The target was a methylmalonyl-CoA epimerase from the TACK group of archaea, possibly a single domain of the full protein.

Target sequence: MRVLDVDHIAIAVRDLNKAIETFKSILGVEPLKVEEVPEEKVRIAMFKVGNIHIELLEATDPESSVAKFIEKRGEGLHHIAFRVENVDEVSKELRSKGFSVVYDQPRVVAGGKRIINFVHPKSAHGVLIEVVERRG

Starting binder, a 65-residue miniprotein: SDEDRFLTNFLFLVPLKFLGNPEFKENMRRYLYTGDESYFEKAKEVAKSDPEAREHVRLYEKFRQ

Folding the sequences together gives this model.
């Protein structure tokens, strides 16, 4: 099993504009972009810190995953994605170690550019973990 | 437990963005948020003709156990 680095860290926030000011102050940089993603019912502000992205997620609809997370847990860490060399191999190894890995076969997304799987938060101390392989 | 149900439902809200069927996504999202079984029944009906949606339902039911 080979984790190469952190791909991104997603943080659920109540007020994106306020959170942007907070993270600008902490990180000393401006966000790379702010965009609305209607299909996911979120607005996203993205910061690049070294080779990883910090993503601030604000729900635009009470039925988004971000809204449900905040309702139960408040603001905080939504998920962490680790970049791996081979998601299929990592998935198999994690299952052999007893982790609850979601997809039997890793899922190809982003027009073939990413292959992903998830570790169920129940087997990861309540943290939703994504594993991602980038192609191209 | 109530915590396990929350974690499973939270997990299964996240990958809905990768699915292409809007009717499935809306009903499934509403079910996962509210727990109202009528939305889950509708989502399963829509999923009958959509292999990706069927797989999402199959996985959800597996992890809900």
């Amino acid at each position: 099993m080979r984790v190469l680095d952190v791909d991104h860290i997603a943080i659920a926030v109540r007020d994106l504009n306020k959170a942007i000011e907070t993270f600008k102050s902490i990180l000393g940089v401006e966000p790379l972009k702010v965009e609305e993603v209607p299909e996911e019912k979120v607005r996203i502000a993205m910061f690049k810190v070294g080779n990883i992205h910090i993503e601030l997620l604000e729900a635009t609809d009470p039925e988004s995953s971000v809204a449900k997370f905040i309702e139960k847990r408040g603001e905080g860490l939504h998920h962490i994605a680790f970049r791996v060399e081979n998601v299929d191999e990592v998935s198999k190894e994690l299952r052999s170690k007893g982790f609850s890995v979601v997809y039997d076969q890793p899922r190809v997304v982003a027009g073939g550019k990413r292959i992903i799987n998830f570790v169920h938060p129940k087997s990861a101390h309540g943290v939703l973990i994504e594993v991602v392989e980038r192609r191209g | 437990s109530d915590e396990d149900r929350f974690l499973t439902n939270f997990l299964f809200l996240v990958p809905l963005k990768f699915l292409g069927n809007p009717e499935f996504k809306e009903n499934m999202r509403r079910y996962l948020y509210t727990g109202d079984e009528s939305y889950f029944e509708k989502a399963k009906e829509v999923a009958k003709s959509d292999p990706e949606a069927r797989e999402h339902v199959r996985l959800y039911e597996k992890f809900r156990q």

The site combined a hydrophobic patch, including target Phe69, Val102, Phe118 and Leu128, with charged residues such as Glu40, Glu63, Lys68, Arg73 and Arg107. The binder met it with helices 1, 2 and 4.

All structures and binding outcomes here came from computation rather than experiment. Each variant carried one binder mutation and was compared with the reference, the best design up to that point.

## Variant 1: L7W

L7W, in helix 1, was predicted to weaken binding. Leu7 had rested against target Pro121 and Lys122, and with tryptophan the binder could not be placed reliably. The indole may have been too bulky for this loop.

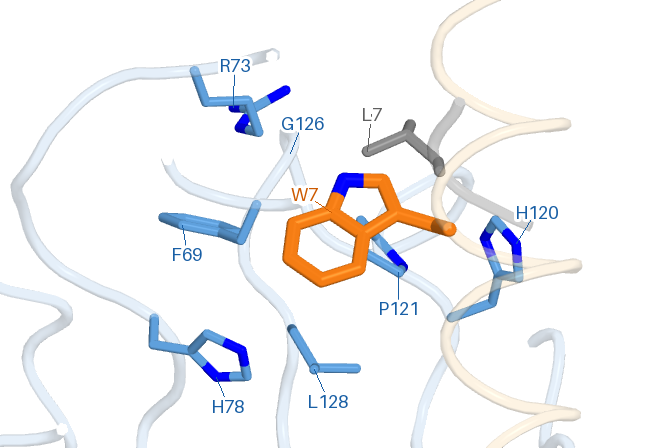
L7W near target His120, Pro121 and Gly126, with the old side chain gray, the new one orange and target residues blue. Throughout, dashed lines are the polar contacts of just the one model drawn; the text counts only contacts that most of the models share.

## Variant 2: F6I

The modelled interface deteriorated with F6I. Phe6, in helix 1, had lain along target Lys68, Phe69, Lys72 and Arg73. The variant's position was uncertain, but a short, branched isoleucine probably could not cover those long side chains as a flat ring did.

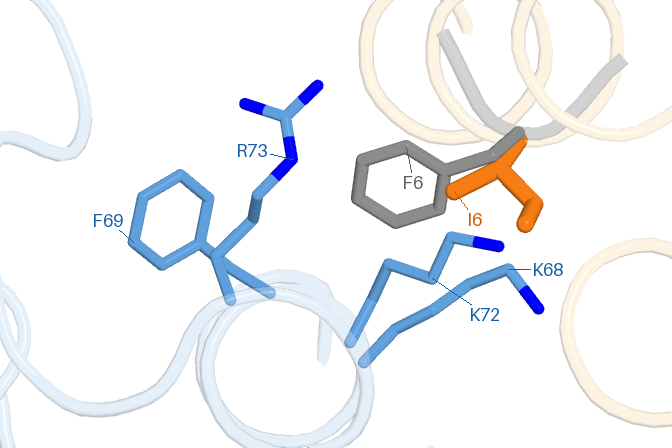
F6I, laid onto the earlier design's pose, beside target Lys68, Phe69, Lys72 and Arg73.

## Variant 3: K17P

K17P was predicted to be harmful. Lys17 had leaned on target Glu40 and formed a salt bridge with it, whereas the variant had no dependable bound structure. Proline removed the charge and may also have distorted helix 1.

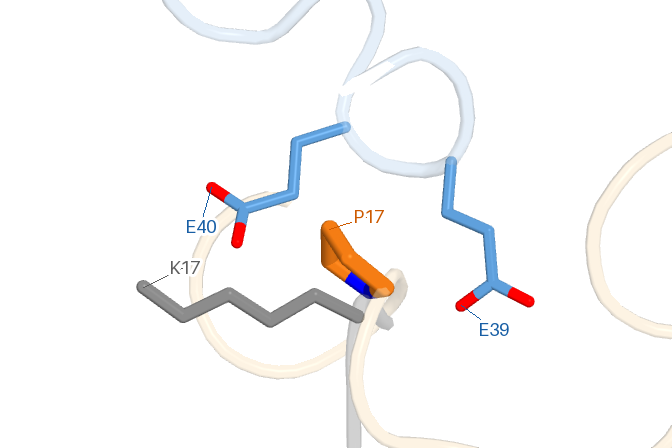
K17P, superimposed on the earlier design's pose, near target Glu39 and Glu40.

## Variant 4: V14W

V14W was predicted to destabilize the complex. Val14, in helix 1, had nestled against target Phe118 and Leu128. No trustworthy arrangement emerged with tryptophan, which plausibly needed more room than this hydrophobic spot offered.

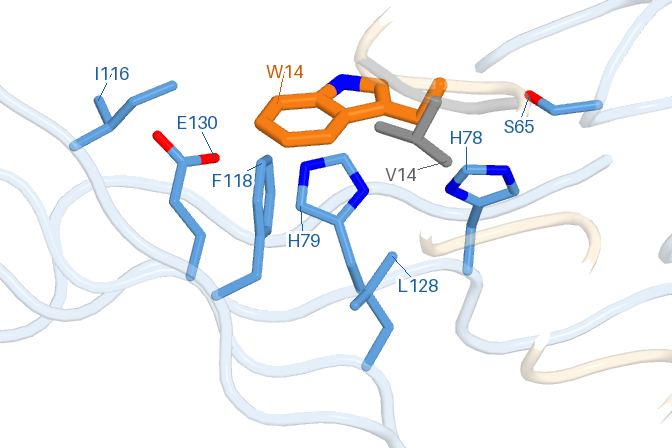
V14W, overlaid on the earlier design's pose, near target His78, Phe118 and Leu128.

## Variant 5: F12Q

F12Q was expected to reduce affinity. Phe12, in helix 1, had made a nonpolar contact with target Val102, which would be a poor partner for a polar amide. That remained an inference, since the variant's placement was unreliable.

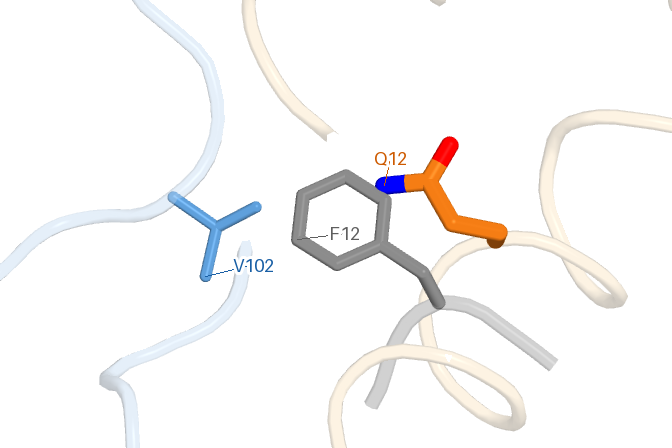
F12Q beside target Val102.

## Variant 6: F12V

F12V was also predicted to weaken binding. Valine was nonpolar like the phenylalanine that had met target Val102, yet the binder again found no clear position. Hydrophobicity alone seemed insufficient, so size or shape may have mattered.

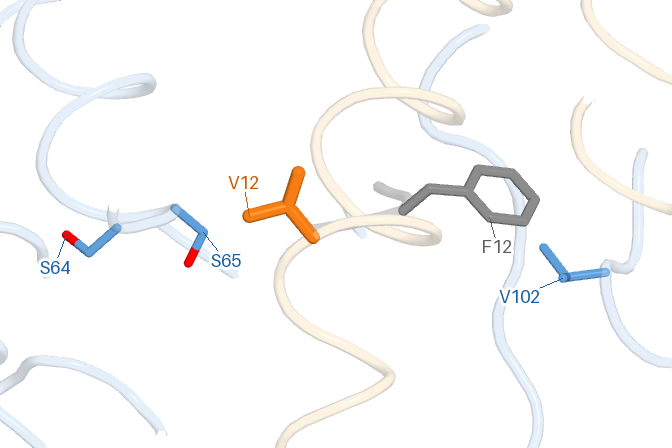
F12V, laid onto the earlier design's pose, with target Ser64, Ser65 and Val102.

## Variant 7: L7A

With L7A, the modelled interface deteriorated. The bound structure was uncertain, but alanine probably fell short of target Pro121 and Lys122, which leucine had reached. Alongside L7W, this suggested a need for medium size.

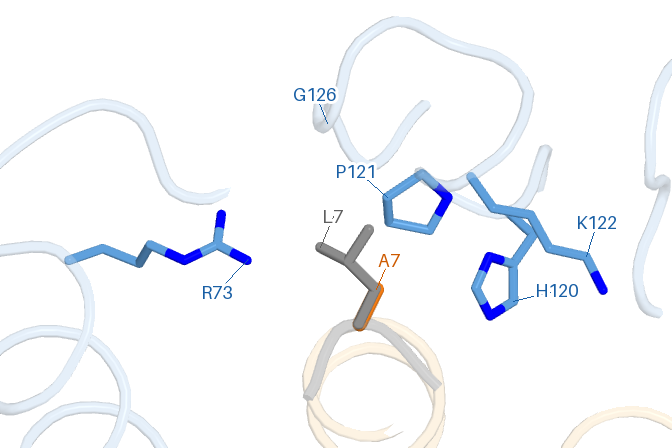
L7A near target Pro121, Lys122 and Gly126.

## Variant 8: F63Y

F63Y, in helix 4, was predicted to be harmful. Phe63 had sat against target Ser100, Val102 and His120, and the tyrosine variant could not be docked convincingly. The added hydroxyl may have been crowded or left without a hydrogen-bond partner.

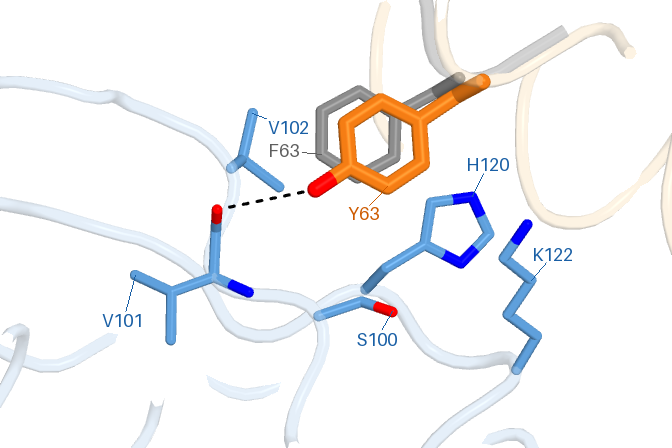
F63Y beside target Ser100, Val102 and His120.

## Variant 9: N9D

N9D was predicted to strengthen binding, and the variant became the reference. Asn9, in helix 1, had made no consistent target contact, while Asp9 just grazed target Lys68. Binder Tyr33 lost its backbone hydrogen bond to that lysine. A negative charge near Lys68 could have helped, though the contacts gave little explanation for the gain.

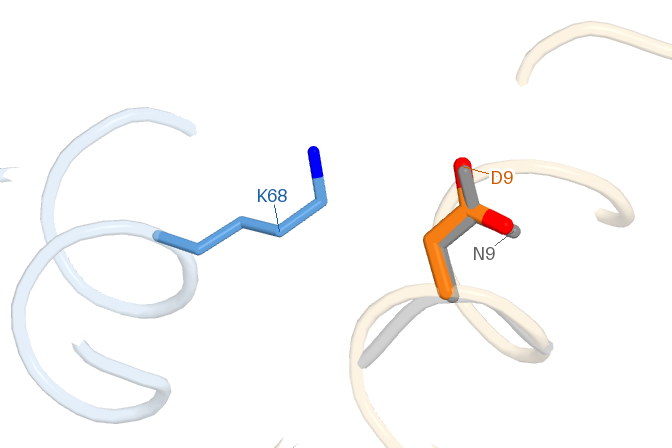
N9D near target Lys68.

## Variant 10: L13M

The modelled interface improved with L13M, which was kept alongside N9D. Leu13, in helix 1, had touched target Ser65 and Lys68, and methionine extended this to Glu63 and Ser64. Its longer, flexible chain apparently followed the surface better, even though binder Tyr33 lost its packing against Lys68 and its hydrogen bond to target Glu71.

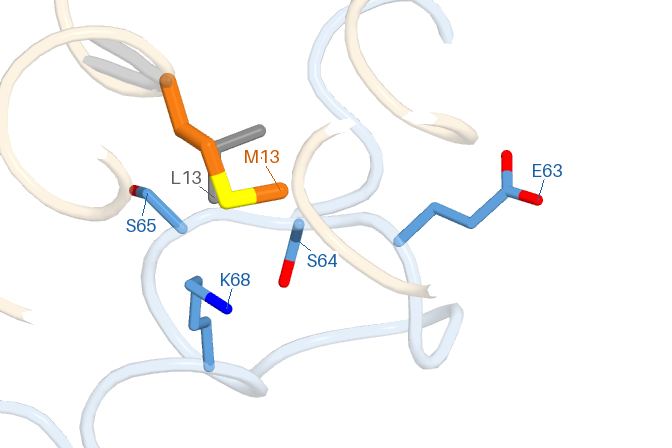
L13M against target Glu63, Ser64, Ser65 and Lys68.

## Variant 11: L7N

L7N was expected to reduce affinity. Asn7 kept leucine's contact with target Pro121 and gained a hydrogen bond to Arg73, but no longer met Lys122. Binder Phe10 also lost contact with target Ser65, and binder Leu11 with target Phe118 and Pro121. The new polar bond seemed a poor exchange for the packing along helix 1.

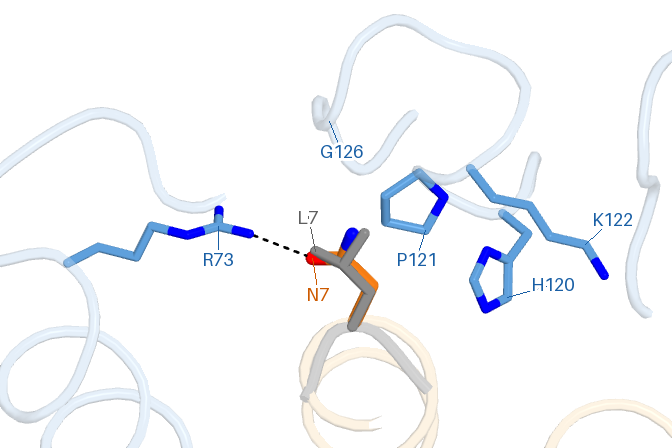
L7N near target Arg73, Pro121 and Lys122.

## Variant 12: F63E

F63E was predicted to destabilize the complex. Glu63 of the binder stayed against target His120 and formed a salt bridge with Lys122, but gave up the ring's contact with Val102. Together with F63Y, this suggested that the spot preferred a wholly nonpolar side chain.

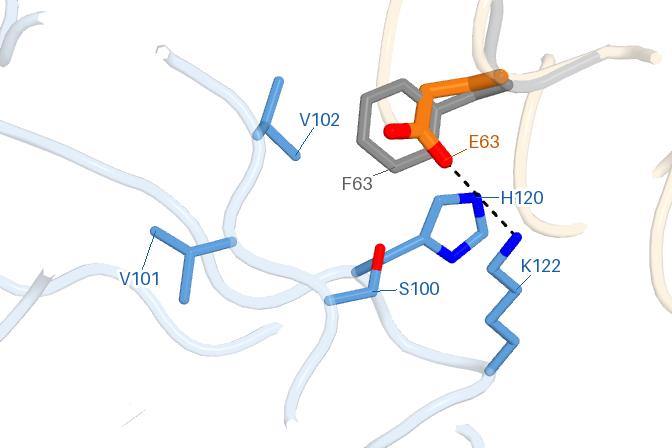
F63E among target Val102, His120 and Lys122.

## Variant 13: E26D

E26D, in helix 2, was predicted to be harmless, with no clear gain, so the reference stood. Glu26 had formed a salt bridge with target Lys41 while lying near the like-charged target Glu63. The shorter aspartate only brushed Glu63, so the lost attraction and reduced repulsion may have cancelled.

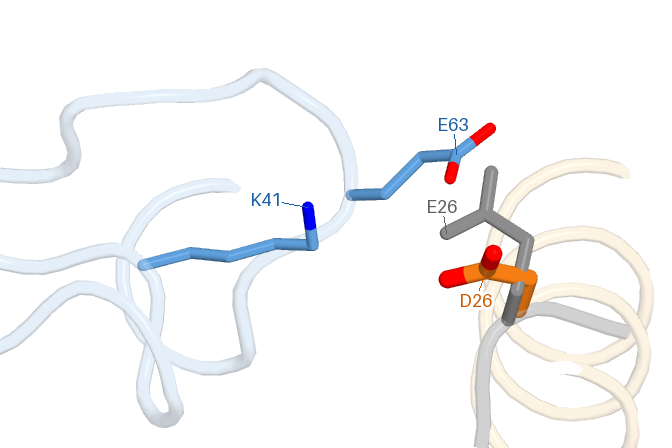
E26D near target Lys41 and Glu63.

## Variant 14: Y33T

Y33T was expected to enhance affinity and was carried forward. Tyr33, in helix 2, had by then contacted only target Pro62 and Glu63. Threonine retained just Glu63, and binder Arg30 stopped packing against that glutamate. These losses did not explain the improvement, though the large ring may have become dispensable after its earlier hydrogen bonds disappeared.

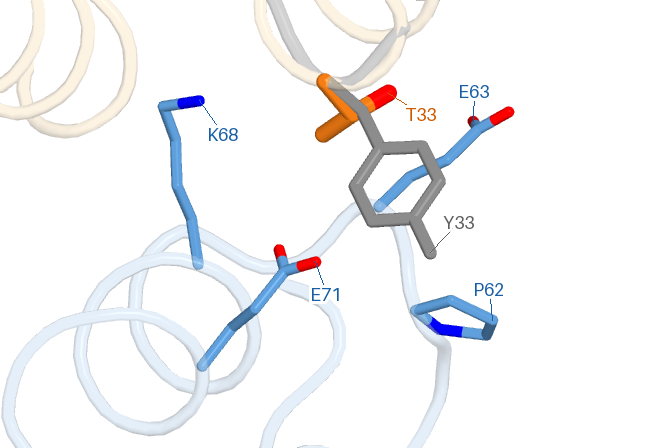
Y33T with target Pro62, Glu63, Lys68 and Glu71.

## Variant 15: L7W

Made on the reference carrying N9D, L13M and Y33T, L7W was predicted to weaken binding severely. Leu7 had still rested on target Pro121, and tryptophan once more left the binder without a reliable placement. The intervening mutations had apparently made no room for it.

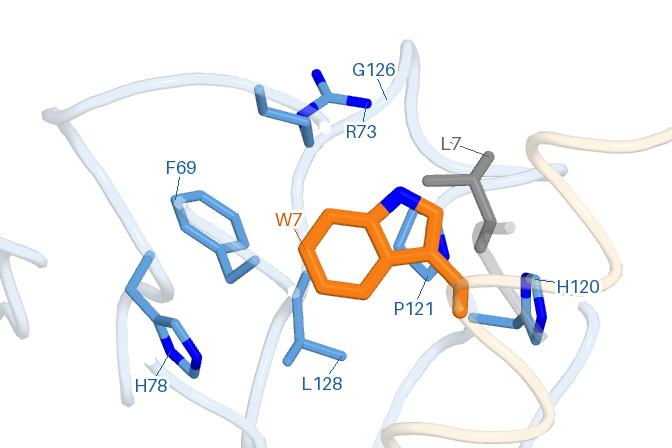
L7W near target Arg73, His120, Pro121 and Gly126.

## Variant 16: P15L

P15L was predicted to stabilize the complex and joined the reference. Pro15 had only skimmed target Tyr103 and Phe118, whereas leucine settled against both rings. Binder Phe18 also gained contact with Phe118. Fuller hydrophobic packing, and perhaps a more regular helix 1, probably accounted for the gain.

There were costs elsewhere. Binder Phe12 drew away from target Val102, binder Val14 left target Phe118, and binder Lys17 lost its salt bridge to target Glu40. Binder Arg29 also came near the like-charged target Lys41.

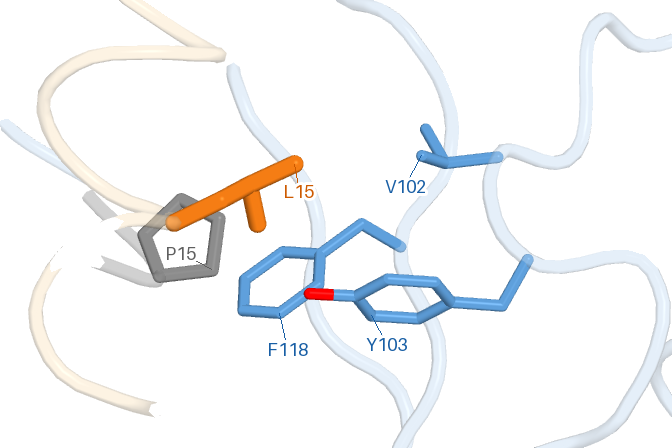
P15L beside target Val102, Tyr103 and Phe118.

## Variant 17: T8I

The modelled interface deteriorated with T8I, in helix 1. Thr8 had hydrogen-bonded to target His120, which isoleucine, lacking a hydroxyl, scarcely reached. Binder Leu7 also lost contact with target Gly126. Binder Phe6 gained packing against target Phe69, and binder Arg29 a salt bridge to target Glu40, but these apparently did not compensate.

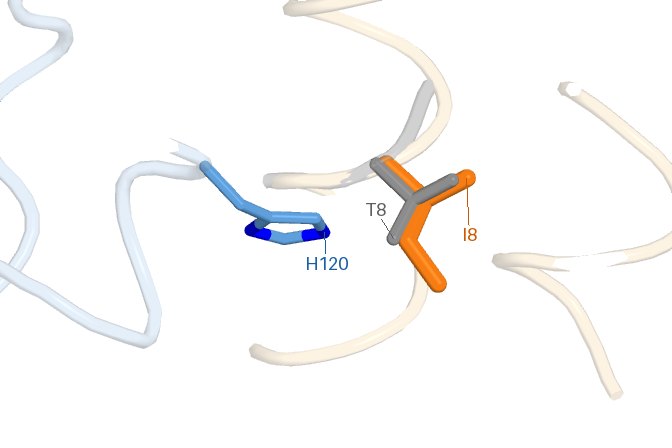
T8I next to target His120.

## Variant 18: F12Y

F12Y was predicted to be harmful. Phenylalanine and tyrosine both made only glancing contact with target Val102, so the contacts did not account for the difference. With glutamine and valine also disfavored, Phe12 may have supported the binder's own fold.

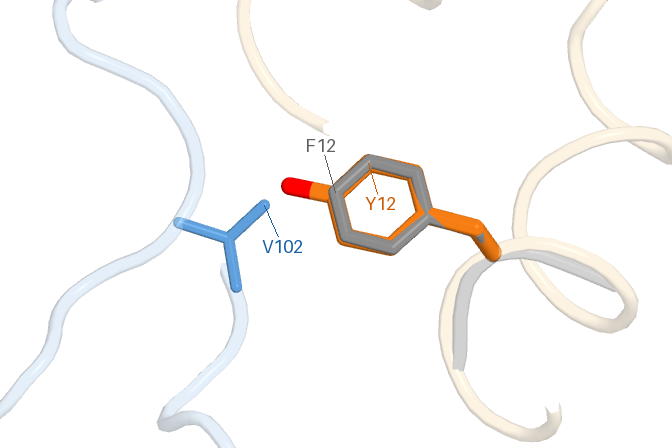
F12Y near target Val102.

## The resulting design

The best design combined N9D, L13M, Y33T and P15L. It was predicted to bind far more strongly than the starting binder, and its interface was modelled with confidence.

Final sequence: SDEDRFLTDFLFMVLLKFLGNPEFKENMRRYLTTGDESYFEKAKEVAKSDPEAREHVRLYEKFRQ

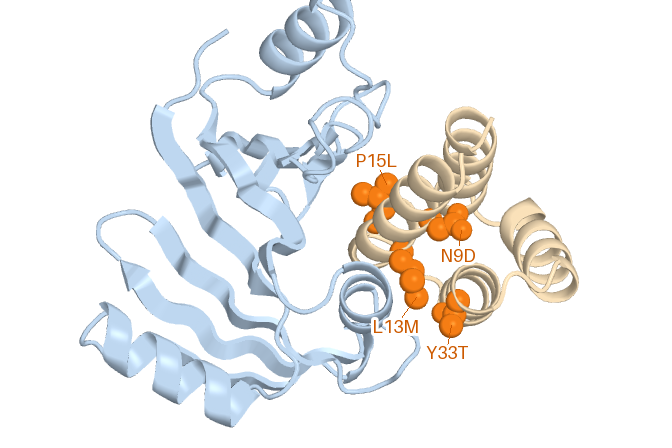
The whole final complex, with the target pale blue, the binder pale orange and side chains that differ from the start as orange spheres.

## What the predictions favored

The predictions favored a closely fitted hydrophobic face on binder helix 1. It needed an aromatic ring at position 6 along target Lys68, Lys72 and Arg73, a medium-sized leucine at 7 against target Pro121, and a compact valine at 14 against target Leu128. Longer nonpolar side chains helped at 13, where methionine followed target Ser64, Ser65 and Lys68, and at 15, where leucine met target Tyr103 and Phe118. Binder Phe10, Leu11 and Phe18 also made broad contacts but were never varied. Phenylalanine was preferred at 63, against target Val102 and His120, and for less clear reasons at 12.

Among the binder's polar residues, the predictions favored Thr8 for its hydrogen bond to target His120, Asp9 near target Lys68, Lys17 beside target Glu40, and the small Thr33 by target Glu63. Position 26 accepted either acidic residue.

The changes to avoid were tryptophan at 7 or 14, smaller side chains at 6, 7 or 12, proline at 17, loss of the hydroxyl at 8, and an added hydroxyl at 12 or 63. At positions 7 and 63, a new hydrogen bond or salt bridge was not predicted to repay the nonpolar packing it displaced.